The starting design is a 94-residue minibinder modelled against shikimate kinase from Caldimicrobium sp.

Target sequence: MKKTWDKIILIGFRGAGKTTLGKLLAERLNLPFLDLDDEVQRRVGLSIKEMVERYGWSYFREREREVLEDLIEKKGCVLALGGGSVLHEDLMEKLRNRAFIIYLKISPATAIKRISKDSKSEQTRPSLSDLSLVEEVERVIKERAPLYEKYADIIIEADRGDIDTLFKEILKHLEDVPWR

Starting binder sequence: MSEEEELLEGLSEEDKKELLELSKEALEKAKKEGKIDLKLLQKIMKIASKSKALRSSDIHEAFIDVYIRGGTDESDVRYGIRTLEELIEILEKQ

The binder's fifth helix lies at the center of the interface. Its I64 and I68 rest on a nonpolar target patch that includes I112, I115, L133 and V140, while its D58, E61 and D65 form salt bridges with target R61, R144 and R14, respectively. Helix 6 covers the target from K49 to W57, and helices 3 and 4 meet it from E136 to R144.

All structures and outcomes here come from computer prediction, with nothing measured in a laboratory. Mutations always belong to the binder, and each candidate is compared with the parent sequence, the best design up to that point.

For predicted binding to the target, is Q42V/D65Q/R78E an upgrade or a downgrade?

Result: A large downgrade, with no reliable binding position found. In the parent, Q42 only grazes target D130 and S132, but D65 and R78 form salt bridges with target R14 and E53. Glutamine removes the charge at 65, and glutamate at 78 would face another acid. Either could hurt, though the mutations cannot be judged separately.

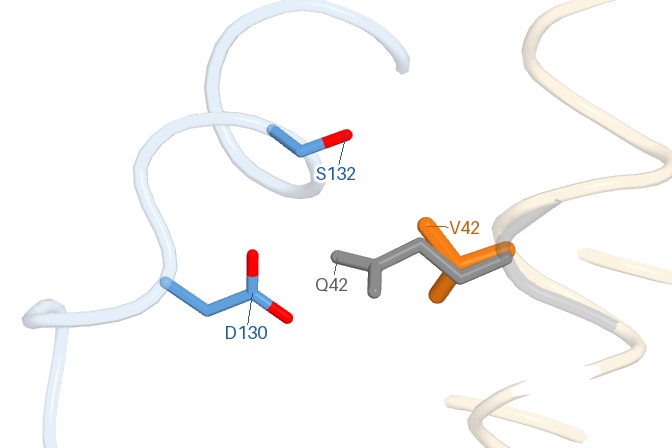
Q42V, laid onto the parent's pose near target D130 and S132, with the old side chain gray, the new one orange and target residues blue. Each close-up shows one of several predicted models, with close polar atoms joined by dashes; the text counts only contacts that most of the models share.

Claim: I64F/R69D/R82N is predicted to bind better than the parent sequence. Agree or disagree?

Result: Disagree; it fares far worse, and its placement is uncertain. Binder R69 sits near positive target R14 and K49, so an acid looks reasonable there. However, phenylalanine may be too bulky where I64 meets target E136 and V140, and asparagine may be too short to replace R82 against target V52, E53 and Y55.

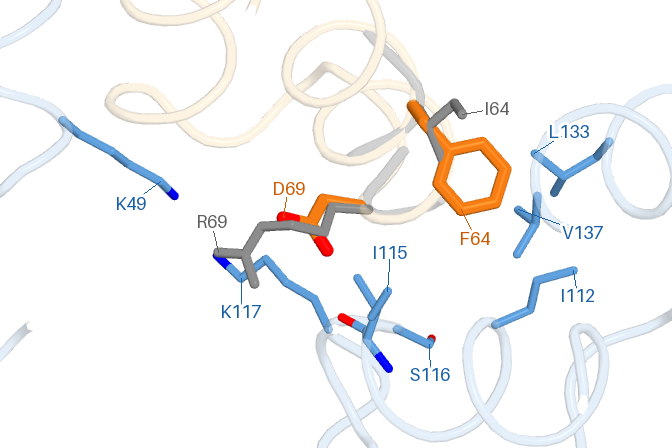
R69D and I64F, laid onto the parent's pose, with target residues including K49, I115, L133 and V137.

Say we engineer A62N/I68L into the binder. Gain, loss, or no real change in predicted binding?

Result: A large loss, with no trustworthy model of the complex. Binder A62 lies against target W57, where a larger, polar side chain may fit poorly. I68 nestles among target I112, I115, S116 and L133, and leucine, although equally greasy, branches differently. Either change could be responsible.

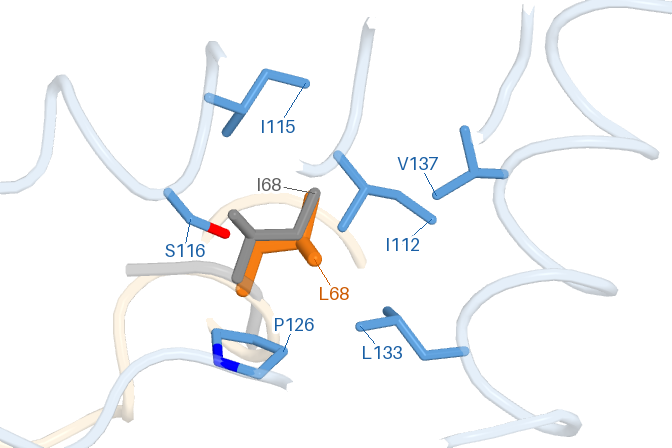
I68L, with target residues including I112, I115, S116 and L133.

Is A62V/R82F tolerated without loss of predicted affinity?

Result: No, it drops sharply, and the binder finds no convincing position. Valine adds bulk against target W57, while phenylalanine removes the flexible, positive side chain beside target E53. Both replacements of A62 accompany large losses, as do both of R82, suggesting that these residues matter without proving it for either.

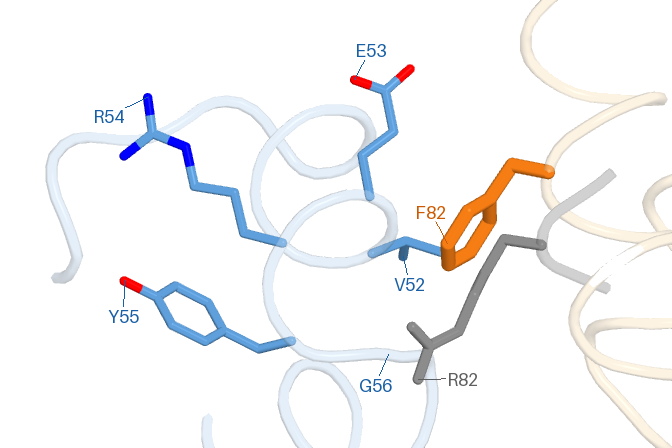
R82F beside the target stretch from V52 to G56.

Is Q42M/R69K an upgrade or a downgrade for modelled binding?

Result: An upgrade. On helix 3, methionine lies against target S132 and L133, where glutamine made little contact, plausibly extending the nonpolar interface. K69 remains near the like charges of target R14 and K49 but adds contact with S119. Binder K46 also gains a hydrogen bond to target S132. Both mutations enter the parent sequence.

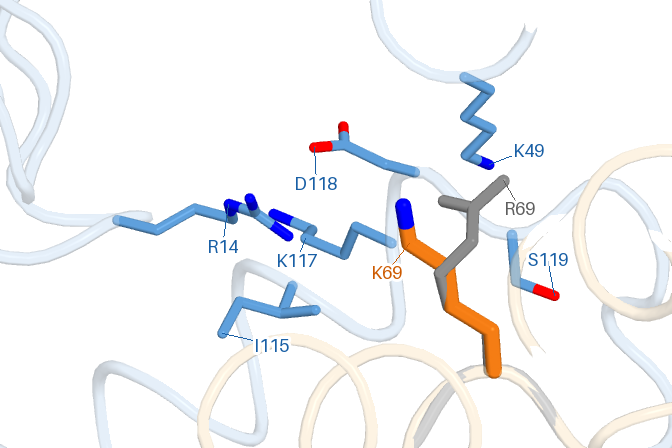
R69K, with target residues including R14, K49 and S119.

Claim: M42A/D65E/Y79F should bind better than the parent sequence in the prediction. Agree or disagree?

Result: Disagree; it comes out far worse. Alanine gives up the contact of M42 with target S132 and L133. E65 keeps the salt bridge to target R14, and F79 still covers target K49, V52 and W57. Elsewhere, hydrogen bonds vanish from binder K46 to target S132 and from binder R82 to the backbone of target E53 and R54. Those losses may explain the drop, but none can be assigned to one mutation.

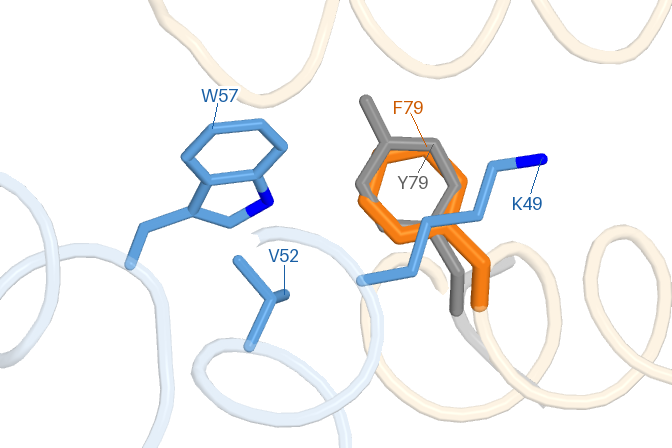
Y79F, with target K49, V52 and W57.

Suppose the binder carries E6I/I59Y/E61D. Is the predicted effect a gain, a loss, or no real change?

Result: A gain. Y59 reaches target W57, which isoleucine did not steadily touch, and an aromatic ring is a natural partner for tryptophan. The shorter D61 preserves the salt bridge to target R144, and binder K69 gains a backbone hydrogen bond to target T124. Position 6, on helix 1, has no lasting target contact in either form. All three mutations are carried forward.

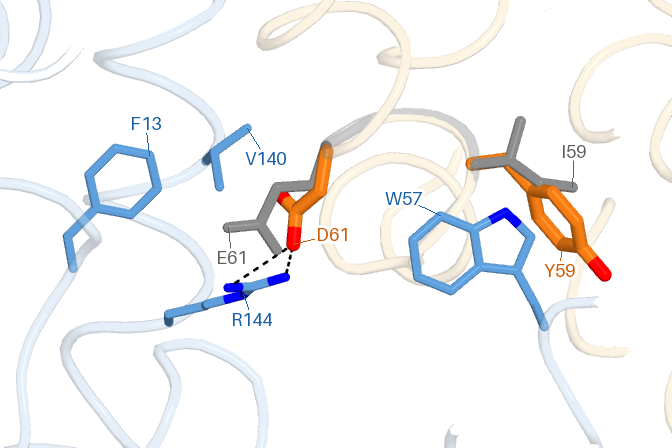
E61D and I59Y, with target F13, W57, V140 and R144.

Can the binder take Y59V/K69Y without losing predicted affinity?

Result: No, affinity is expected to fall. Valine loses the contact with target W57. Y69 escapes the neighboring like charges, keeps its contacts with target S119 and T124, and adds I115, yet the pair does worse. This supports a role for the ring at 59, although tyrosine at 69 may carry its own cost.

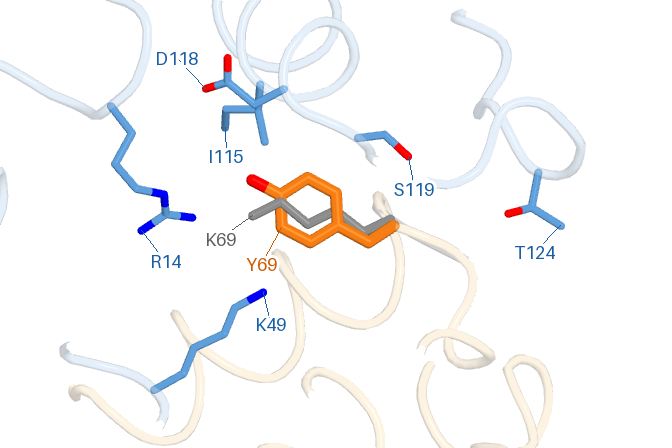
K69Y, with target residues including R14, I115, S119 and T124.

For computed binding, is H60M/T83S an upgrade or a downgrade?

Result: An upgrade. Methionine gives up the hydrogen bond from H60 to target E136 and only brushes V140, while S83 keeps a hydroxyl bonded to target W57. These local contacts do not explain the gain. It may come from small shifts elsewhere, since binder D65 adds a salt bridge to target K49 and binder R55 settles against target E143. Both mutations join the parent sequence.

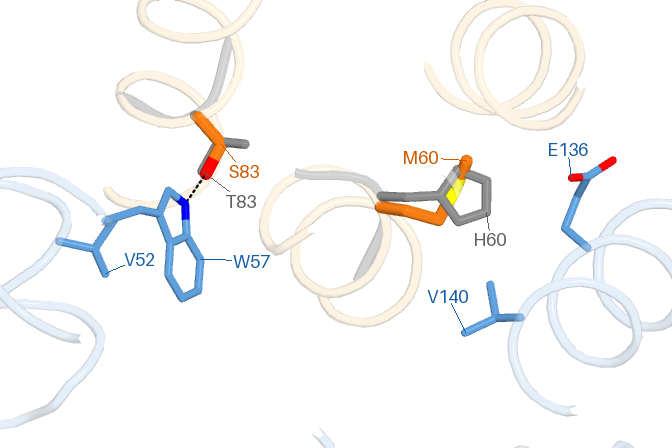
T83S and H60M, with target V52, W57, E136 and V140.

Claim: R55W/S75Q improves on the parent sequence in predicted binding. Agree or disagree?

Result: Disagree; it is much worse. On helix 4, tryptophan lies across target E136, R139 and V140 but cannot make arginine's salt bridge to E143. Q75 makes fuller contact with target K49 than serine did. Meanwhile, binder S49 and S56 lose their hydrogen bonds to target E136 and R144, suggesting that the added bulk disturbs a polar network.

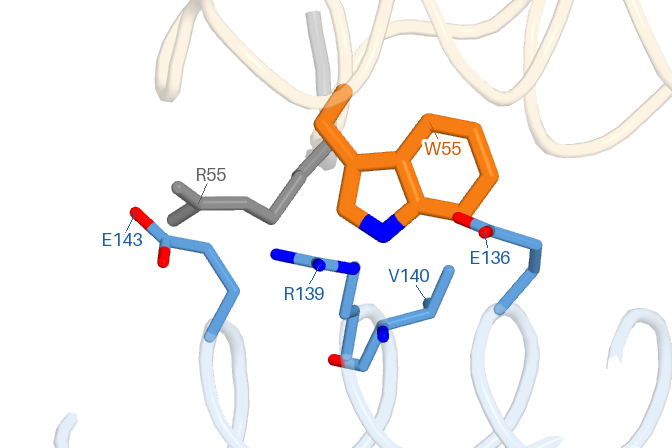
R55W, with target E136, R139, V140 and E143.

Say we introduce D73G/Y79M. Gain, loss, or no real change in modelled binding?

Result: No real change, so the parent sequence stays. Glycine removes only a glancing contact between a binder loop and target K120. M79 covers target K49, V52 and W57 as tyrosine did, so nonpolar bulk appears sufficient there. Binder D65 loses its salt bridge to target K49 without an evident net cost.

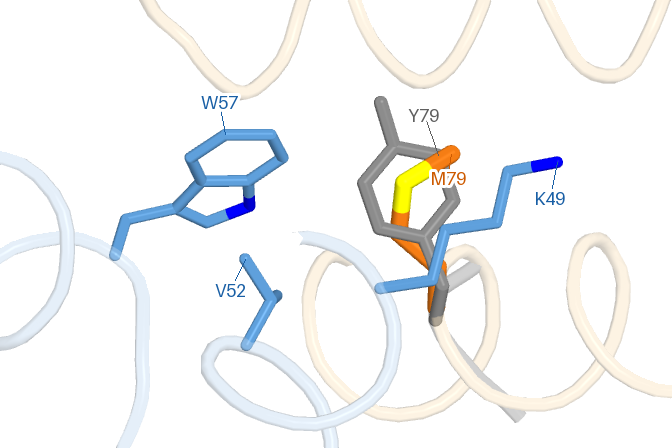
Y79M, with target K49, V52 and W57.

Is K46G/Y67L tolerated with no loss of expected affinity?

Result: No, the predicted loss is large. Glycine removes the hydrogen bond from K46 to target S132 and may loosen helix 3. Leucine still touches target L133 but loses tyrosine's hydrogen bond and contact with D130. Both mutations strip polar attachments from the same target region, and either may matter.

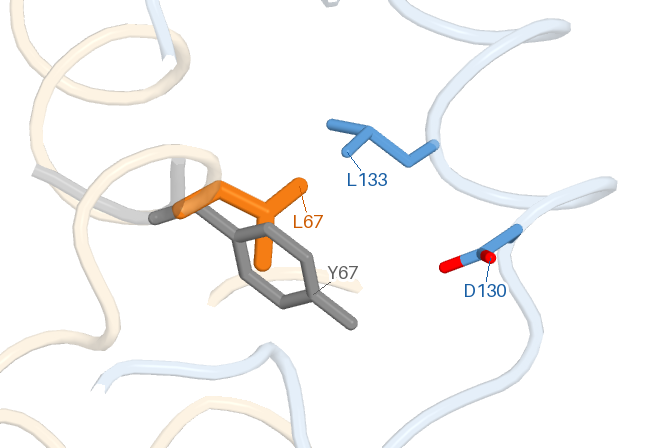
Y67L, with target D130 and L133.

Does M45S/D58N upgrade or downgrade predicted binding?

Result: Neither; it is a sideways move and is not kept. Position 45 only skims target E136 with either side chain. N58 stays against target W57 and R61, replacing the salt bridge to R61 with a hydrogen bond. A neutral polar partner therefore seems adequate here.

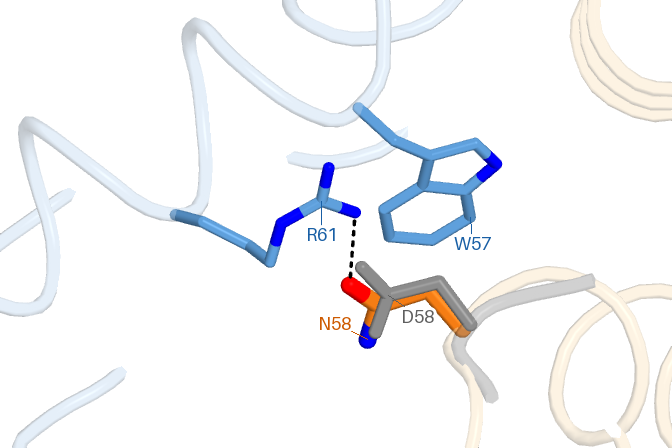
D58N, with target W57 and R61.

Claim: K52Y/E86Y is a better binder than the parent sequence, as modelled. Agree or disagree?

Result: Disagree; it falls far behind. Y52 still touches target E143 but lacks lysine's complementary charge. Y86 trades glutamate's contact and backbone hydrogen bond with target W57 for hydrogen bonds to the backbone of V52 and G56. Binder D58 and R78 also lose packing against target R61 and E53, so the rings may unsettle the wider fit.

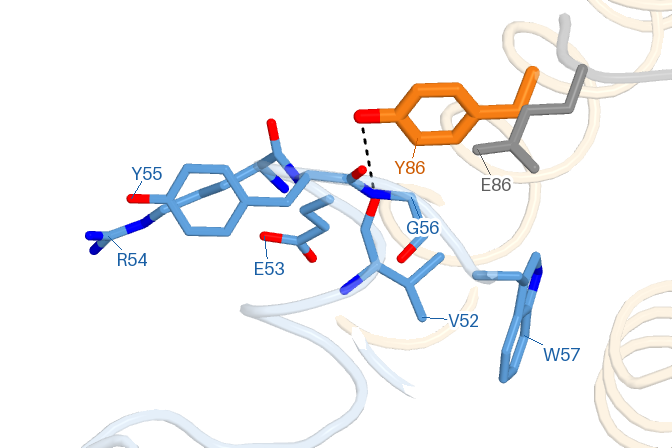
E86Y beside the target stretch from V52 to W57.

With S57A/R78K in the binder, is the prediction a gain, a loss, or no real change?

Result: No real change, and the parent sequence stands. Binder position 57, in a loop, makes only faint contact with target R144 either way. K78 stays against target E53 without arginine's salt bridge, suggesting that this bridge is dispensable when the positive charge remains.

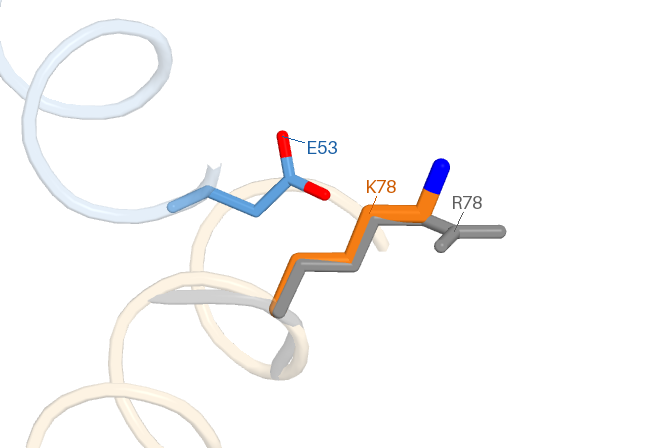
R78K, with target E53.

The best design overall carries E6I/Q42M/I59Y/H60M/E61D/R69K/T83S. It is predicted to bind far better than the starting design, and its interface is modelled with confidence.

Final binder sequence: MSEEEILLEGLSEEDKKELLELSKEALEKAKKEGKIDLKLLMKIMKIASKSKALRSSDYMDAFIDVYIKGGTDESDVRYGIRSLEELIEILEKQ

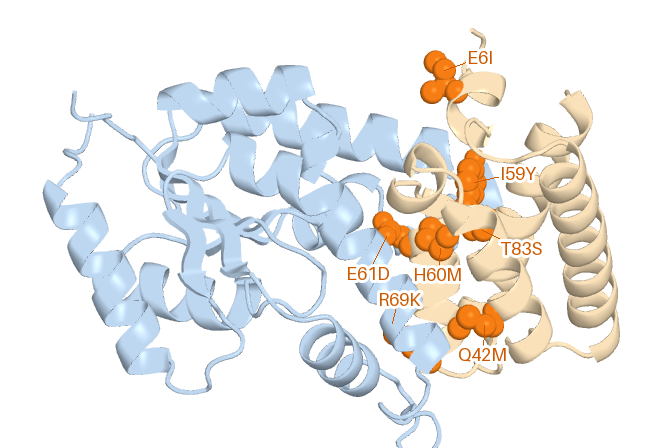
The whole final complex, with the target pale blue, the binder pale orange and side chains that differ from the start as orange spheres.

Against this target, the predictions favor a binder that covers two nonpolar areas, although each position is judged from mutations made in groups. Binder M42, I64, Y67 and I68 cover the patch around target I115, L133 and V140. Target W57 is best served by an aromatic ring at binder position 59, a small alanine at 62, nonpolar bulk at 79 and a hydroxyl at 83.

Around these, the favored binder has acids at 61 and 65 for target R144 and R14, arginine at 55 for target E143, and a positive residue at 78 for target E53. It also keeps the hydrogen bonds from its K46, Y67, R82 and E86. Binder positions 45, 57, 58 and 73 appear more forgiving. The predictions argue against enlarging 62 or 64, reshaping 68, shortening 42 or 46, reversing the charge at 78, and putting aromatic rings in place of the charged residues at 52, 55, 82 and 86.